Designing a minibinder against a bacterial transposase

Our target is a bacterial transposase, or possibly one domain of it, with this sequence: MLSFTGALKVYAAMEPQDMRKSFNGLAAVVQEHLGGDPYQGALYLFTNKRRNRLKILFWDGTGLWVAAKRLEQGCFSWPQPSRSGQKRLSLTPEALALLTDGVDLKGAKMRPWYERE

Our starting minibinder is: QRLRIYRRGNNIYLEYGDTTVVVTRRRRRRRRNVTPVTVEVRSSKNLALARFFSIVARLLASDERSEIEIEKLSQ

Backbone model:
């Protein structure tokens, strides 16, 4: 609902990344492997092979930001490439909201009081 | 400037400089697989940052047992 605007561009990296990378390492992935510009204010989303970690790289006009999230249980439902060799997927604001809601649904299904850990 | 992230009740606050975003998690019984949240940009002179915080705030509201770390590169 509020997580999108018409001007915001969002990209998901299709290939898993080493989550030890941060600011400059992820910016280099954008420039060297995704064909993008990390300093133009788009959001770039990354996950690891296990899809239990998420990093978002963002340039706010004055500096680079990284947000990092780790799931205790489950994994993100990462988009699959529509063709071989696709490096990034452009997400619409609606698709971004659905990706976020998918994380909510997975978390809710994995709540401990349901499964007894 | 320091980034502050904290919870009070059903609210999560993200504060940095003059930017404050608040996300409120609301319970809906009818649709259990959809958790409605309200994201409010309470104040900001940097709309790009407010948009980023709004996305991150939604991720924070989606899973009470997950932690999210947010950092800004100095310079």
């Amino acid at each position: 609902m509020l997580s999108f605007t018409g001007a915001l561009k969002v990209y998901a990296a299709m290939e898993p990344q080493d989550m030890r990378k941060s600011f400059n390492g992820l910016a280099a992935v954008v420039q060297e492997h995704l064909g993008g510009d990390p300093y133009q204010g788009a959001l770039y989303l990354f996950t690891n092979k296990r899809r239990n970690r998420l990093k978002i790289l963002f340039w706010d006009g004055t500096g680079l930001w990284v947000a990092a999230k780790r799931l205790e249980q489950g994994c993100f439902s990462w988009p699959q490439p529509s063709r071989s060799g696709q490096k990034r997927l452009s997400l619409t604001p609606e698709a971004l909201a659905l990706l976020t809601d998918g994380v909510d649904l997975k978390g809710a299904k994995m709540r401990p009081w349901y499964e007894r850990e | 400037q320091r980034l502050r992230i904290y919870r009070r009740g059903n609210n999560i606050y993200l504060e940095y400089g003059d930017t404050t975003v608040v996300v409120t998690r609301r319970r809906r019984r009818r649709r259990r697989n959809v958790t409605p949240v309200t994201v409010e940009v309470r104040s900001s002179k940097n709309l790009a940052l407010a948009r980023f915080f709004s996305i991150v705030a939604r991720l924070l509201a989606s899973d009470e047992r997950s932690e999210i770390e947010i950092e800004k590169l100095s310079q």

Every structure and binding effect you will meet here comes from computation, not from measurement.

Step 1. We mutate binder leucine 49 to arginine and phenylalanine 53 to methionine. Against the running best, our starting design, predicted binding is worse. Arg49 keeps leucine's contacts with target Asp60 and Trp65, adding a salt bridge to Asp60 and a hydrogen bond to Thr62. But Met53 leaves Trp65, and binder Leu73 stops packing on target Leu64. Perhaps the polar gains cannot repay the lost packing.

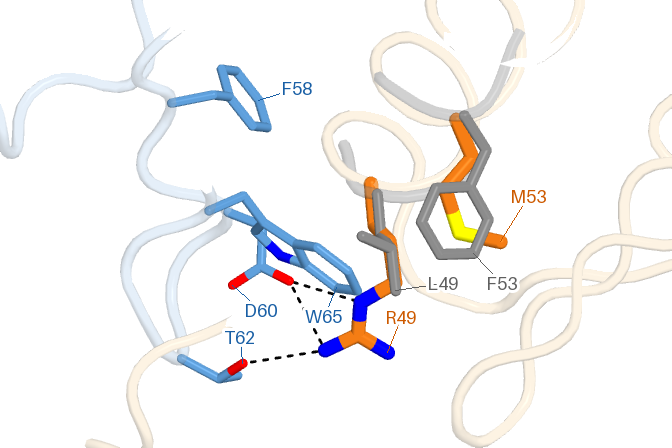
Leucine 49 to arginine and phenylalanine 53 to methionine near target Asp60, Thr62 and Trp65, with old side chains gray, new ones orange and target residues blue. In every panel, a dashed line is a polar contact in that particular model; the text goes by what most predictions agree on, which may be fewer bonds.

Step 2. Isoleucine 68 to valine and leucine 73 to glutamate together strengthen the predicted association. Val68 still rests on target Lys69. Glu73 gives up packing on target Leu64, but keeps its backbone hydrogen bond there and its contact with Phe23. Meanwhile, binder Glu67 gains a backbone hydrogen bond and a salt bridge with target Arg70, which may explain the improvement. Both mutations join the running best.

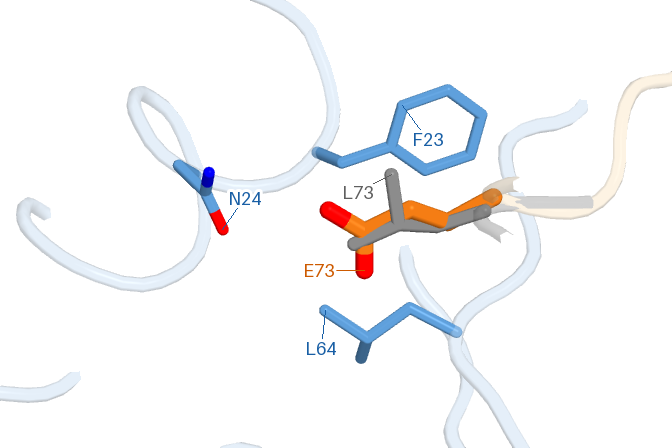
Leucine 73 to glutamate beside target Phe23, Asn24 and Leu64.

Step 3. With arginine 42 to leucine, arginine 51 to glutamine and isoleucine 70 to leucine, we have a stronger predicted binder. Position 42 stays off the target. Gln51 trades a hydrogen bond to target Gly6 for a faint brush with Phe4 and Leu8. Leu70 keeps target Trp65 and reaches Ala67, which binder Val56 releases. Binder Lys72 gains a salt bridge to target Asp60, and Glu73 a hydrogen bond to Asn24. The strand may be better seated, though no single mutation can take the credit. We carry all three forward.

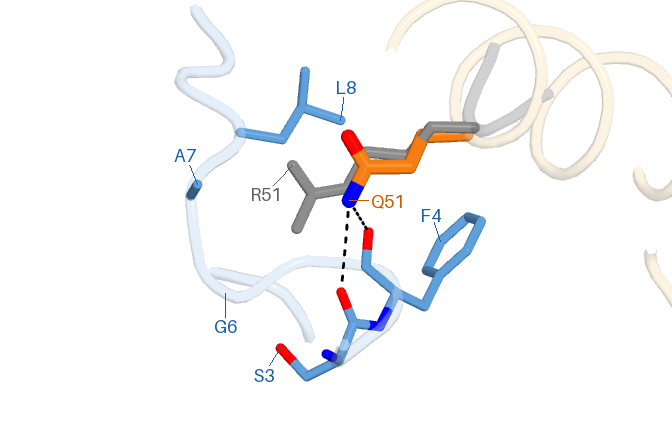
Arginine 51 to glutamine near target Phe4, Gly6 and Leu8.

Step 4. Next come valine 41 to isoleucine, alanine 48 to asparagine and isoleucine 55 to valine. Computed binding is about equal to that of the running best, which stays. Position 41 has no steady target contact either way. Asn48 packs on target Phe58, which alanine only grazes, while the shorter Val55 keeps target Leu43 but loses Phe4 and Leu96.

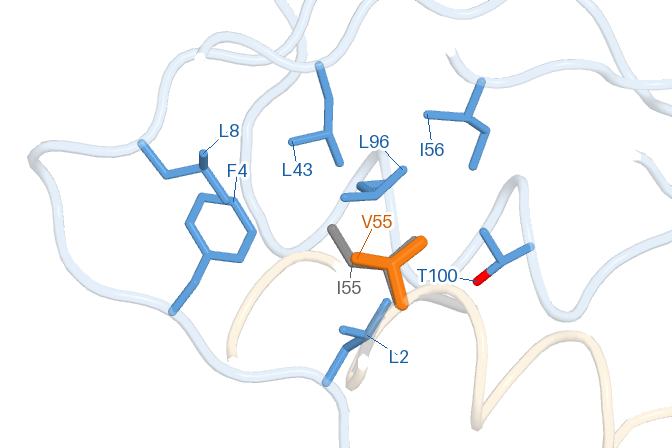
Isoleucine 55 to valine among target Phe4, Leu43 and Leu96.

Step 5. Alanine 48 to asparagine and isoleucine 55 to valine, now by themselves, leave the predicted association essentially unchanged. We see the same trade: more contact with target Phe58, less with Phe4 and Leu96. The effects may cancel, or both may be small, and the mutation at 41 appears to add nothing.

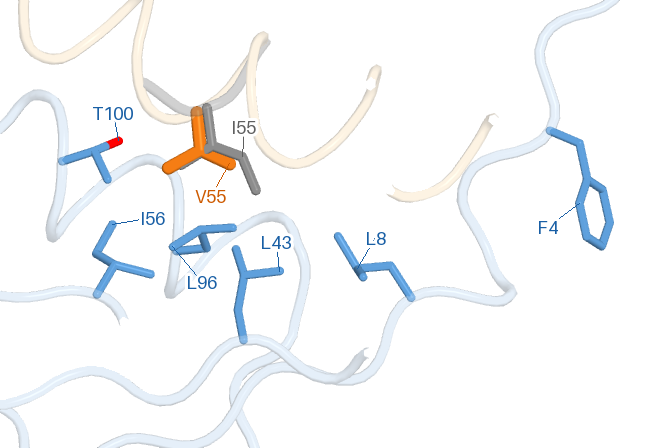
Isoleucine 55 to valine, with target Phe4, Leu8, Leu43 and Leu96.

Step 6. Changing phenylalanine 52 to methionine, isoleucine 55 to aspartate and arginine 58 to histidine gives a far weaker predicted binder. No reliable complex emerges, so we reason from the old contacts. Binder Phe52 sits against target Leu43, Ile56, Phe58, Trp65 and Ala67, with Ile55 on the same hydrophobic patch, while Arg58 hardly meets the target. Removing the ring and putting a charge into that patch are both plausibly costly.

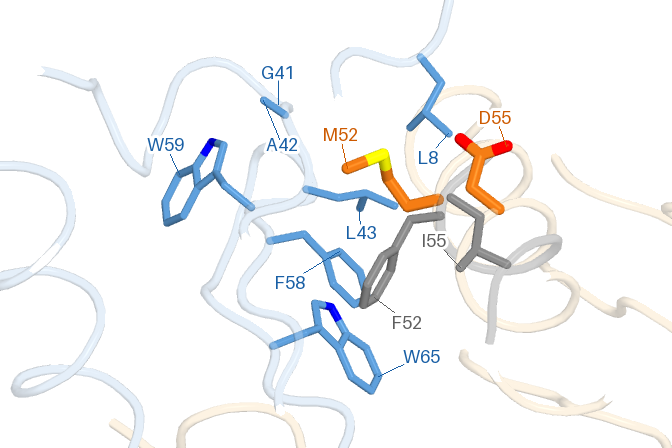
Phenylalanine 52 to methionine and isoleucine 55 to aspartate near target Leu43, Phe58 and Trp65.

Step 7. We try phenylalanine 53 to tyrosine, arginine 65 to glutamate and valine 68 to phenylalanine. Predicted binding is far worse than for the running best. Tyr53 still touches target Trp65. Glu65, however, loses the backbone hydrogen bond to target Glu72 and brings a like charge near it, and bulky Phe68 moves from target Lys69 to Ala67. Repulsion and crowding could each contribute.

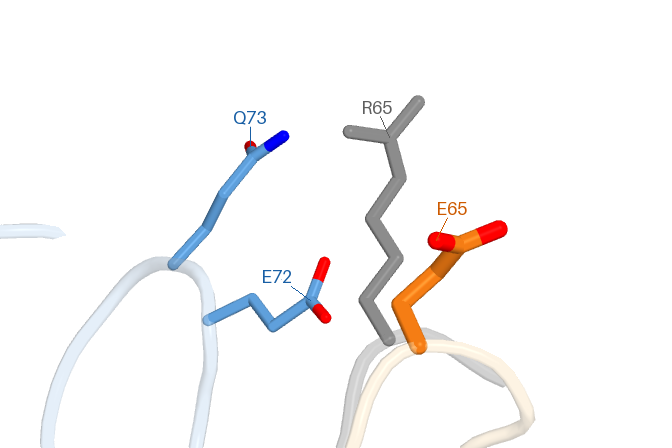
Arginine 65 to glutamate beside target Glu72 and Gln73.

Step 8. Glutamate 69 to valine with serine 74 to proline makes no clear difference to the modelled association. Position 69 bonds to target Ala68 through its backbone, which valine does equally well. Pro74, in the binder's tail, only skims target Phe23.

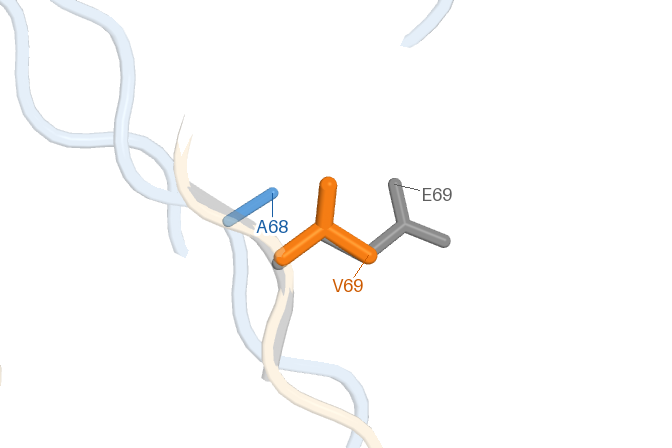
Glutamate 69 to valine opposite target Ala68.

Step 9. The variant with leucine 49 to proline, leucine 59 to isoleucine and glutamate 71 to glycine is predicted to bind far more weakly. The binder shifts on the target. Pro49 loses target Asp60 and Trp65, and Ile59 loses Leu54 and Thr100, although Gly71 keeps the backbone bond to Val66. Proline can disturb a helix and glycine can loosen a strand, so we have several suspects.

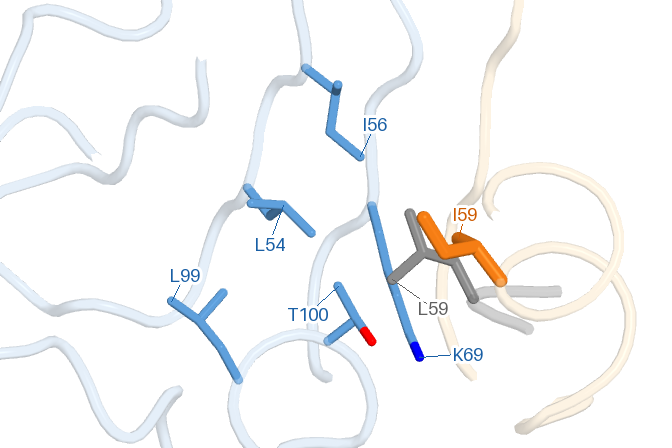
Leucine 59 to isoleucine among target Leu54, Lys69 and Thr100.

Step 10. For arginine 65 to tyrosine and glutamate 69 to alanine, computed binding matches the running best. Their backbone hydrogen bonds, to target Glu72 and Ala68 respectively, survive, and Tyr65 adds packing on Gln73. Neither original charge seems necessary.

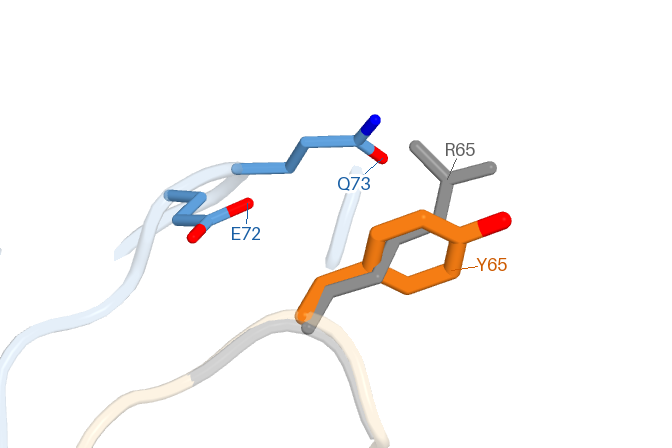
Arginine 65 to tyrosine beside target Glu72 and Gln73.

Step 11. Phenylalanine 52 to glutamate, arginine 58 to methionine and lysine 72 to glycine greatly weaken the predicted association. The binder cannot be placed with confidence. Glutamate would bring a charge into the hydrophobic patch, and glycine removes the side chain that links to target Asp60 and Thr62 and lies against Trp65. Either could be responsible.

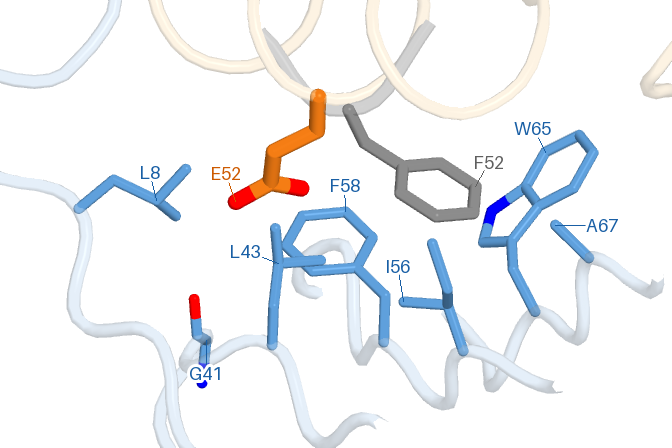
Phenylalanine 52 to glutamate, laid onto the earlier design's pose near target Leu43, Ile56, Phe58 and Trp65.

Step 12. With asparagine 46 to glutamate, leucine 70 to glutamate and glutamate 71 to lysine, we get a much weaker predicted binder. Its position is uncertain too. In the running best, Asn46 hydrogen-bonds to the backbone of target Asp60, Leu70 covers Trp65 and Ala67, and Glu71 pairs with the backbone of Val66. An acid beside Asp60, or against those nonpolar residues, is probably unwelcome.

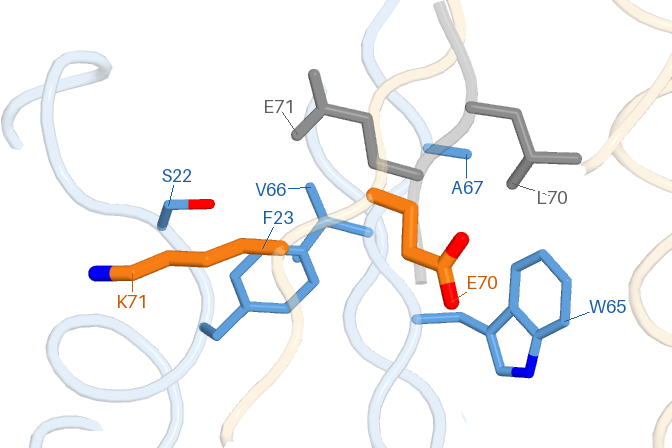
Leucine 70 to glutamate and glutamate 71 to lysine, laid onto the earlier design's pose near target Phe23, Trp65, Val66 and Ala67.

Step 13. Now take glutamate 67 to leucine, lysine 72 to asparagine and glutamate 73 to histidine. Binding is predicted to be worse than for the running best. Backbone pairing holds, but Leu67 loses the salt bridge to target Arg70, Asn72 loses the links to Asp60 and Thr62, and His73 loses the hydrogen bond to Asn24. The missing salt bridges are a likely cause.

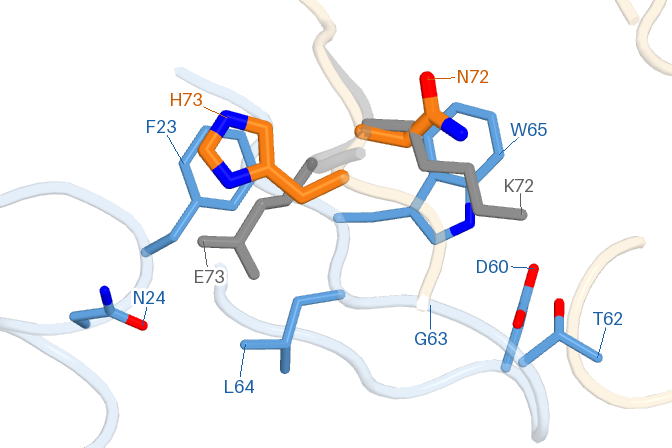
Lysine 72 to asparagine and glutamate 73 to histidine near target Asn24, Asp60, Thr62 and Trp65.

Step 14. Tyrosine 16 to phenylalanine, phenylalanine 53 to leucine and aspartate 63 to glutamate leave the predicted association about the same. Phe16 keeps target Trp65, Leu53 lets go of it, and position 63 stays clear of the target. Binder Glu64 gains a salt bridge to target Lys69, which may compensate. So losing the contact at 53, as in step 1, is not always costly.

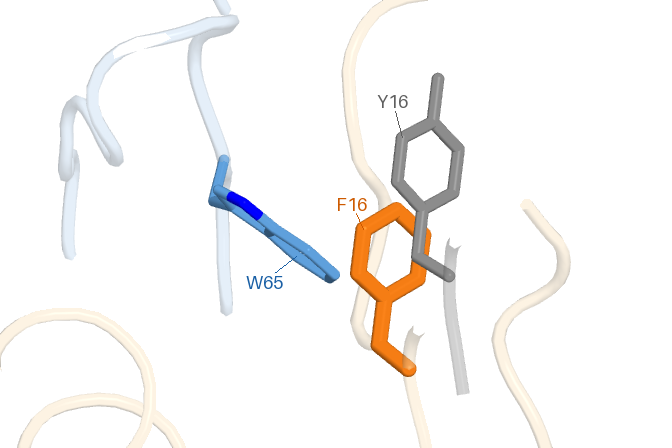
Tyrosine 16 to phenylalanine against target Trp65.

Step 15. Mutating phenylalanine 52 to methionine, phenylalanine 53 to tyrosine and glutamate 67 to glycine yields a far weaker predicted binder. We get no trustworthy placement, as with every variant so far that replaces Phe52. That points to its ring, but Tyr53 also appears in step 7, and Gly67 cannot form the salt bridge to target Arg70.

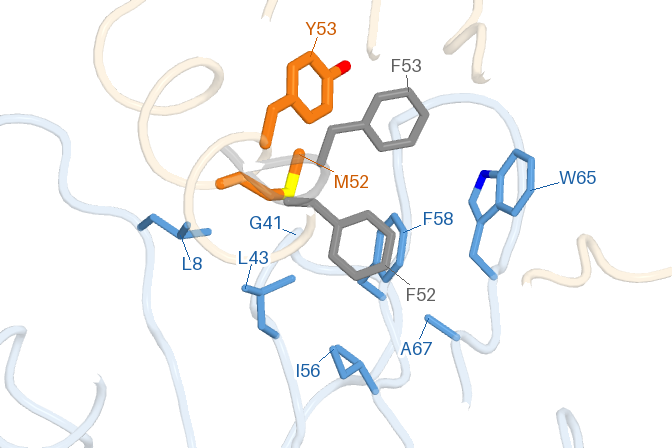
Phenylalanine 52 to methionine and phenylalanine 53 to tyrosine near target Leu43, Phe58 and Trp65.

Step 16. With arginine 65 to asparagine and glutamate 73 to alanine, modelled binding is on a par with the running best. The backbone bonds to target Glu72 and Leu64 remain, and Ala73 still touches Phe23. The lost hydrogen bond to target Asn24 looks dispensable.

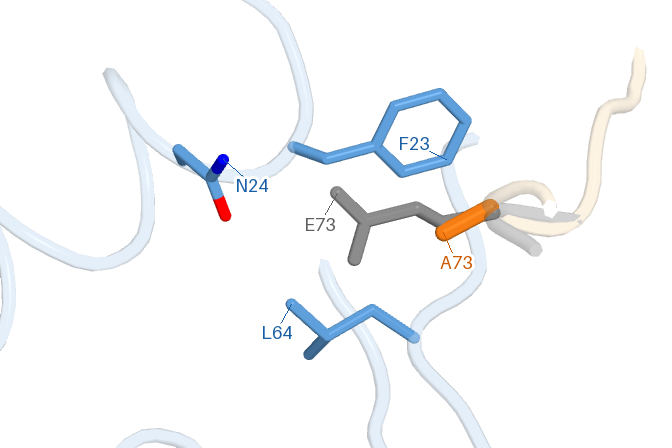
Glutamate 73 to alanine beside target Phe23, Asn24 and Leu64.

Step 17. Tyrosine 16 to tryptophan and arginine 58 to leucine do not appreciably alter the predicted association. Trp16 packs on target Trp65, just as tyrosine and phenylalanine do. Leu58 exchanges glancing contact with target Thr100 and Asp101 for packing on Leu2, suggesting a permissive edge position.

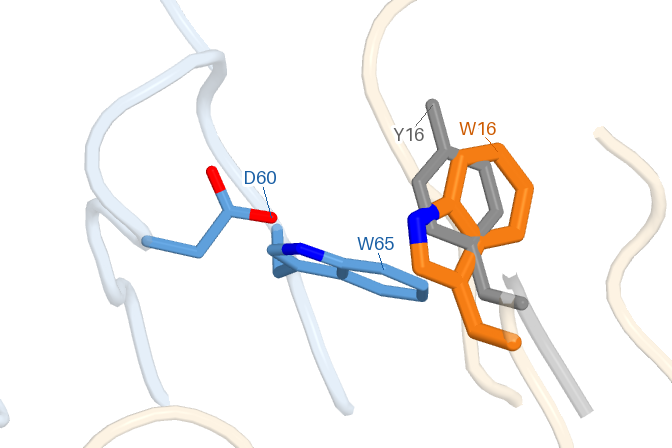
Tyrosine 16 to tryptophan near target Asp60 and Trp65.

Step 18. Alanine 48 to asparagine with glutamate 69 to valine gives an equally effective predicted binder. Asn48 again packs on target Phe58, and Val69 keeps the backbone bond to Ala68. With Ile55 intact this time, the extra Phe58 contact still brings no evident benefit.

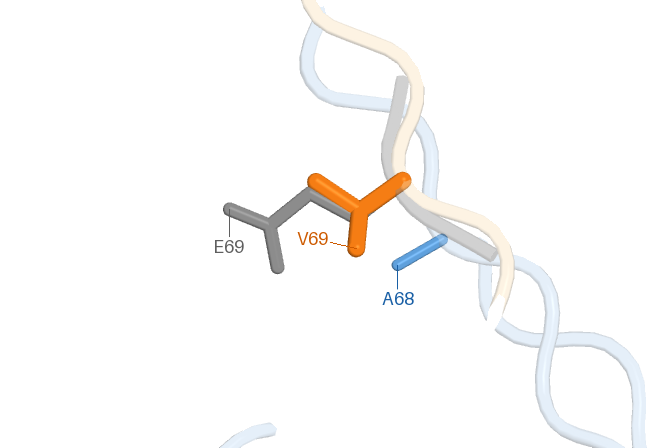
Glutamate 69 to valine alongside target Ala68.

Our best design overall is the one from step 3, which includes the mutations of step 2 and is predicted to bind better than the start. Its sequence is: QRLRIYRRGNNIYLEYGDTTVVVTRRRRRRRRNVTPVTVEVLSSKNLALAQFFSIVARLLASDERSEVELEKESQ

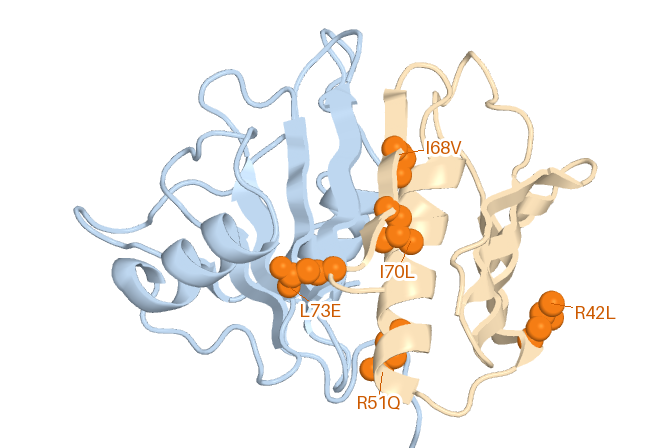
The final complex, with the target pale blue, the binder pale orange and side chains that differ from the start as orange spheres.

So what does this target want? The predictions favor a helix that lays binder Phe52 into the patch around target Leu43, Ile56, Phe58 and Trp65, supported by aliphatic residues at 49, 55 and 59. Target Trp65 also takes an aromatic ring at binder position 16 and leucine at 70. Alongside, they favor a binder strand pairing with the target backbone from Leu64 to Glu72, with binder Glu67 meeting target Arg70 and binder Lys72 meeting target Asp60. Binder positions 69 and 73, which pair through the backbone, tolerate varied side chains.

Since the mutations come in groups, the warnings are inferences. The predictions argue against replacing Phe52, placing acids at binder positions 46, 55, 65 or 70, enlarging Val68 to a ring, and introducing proline or glycine into the contacting helix and strand.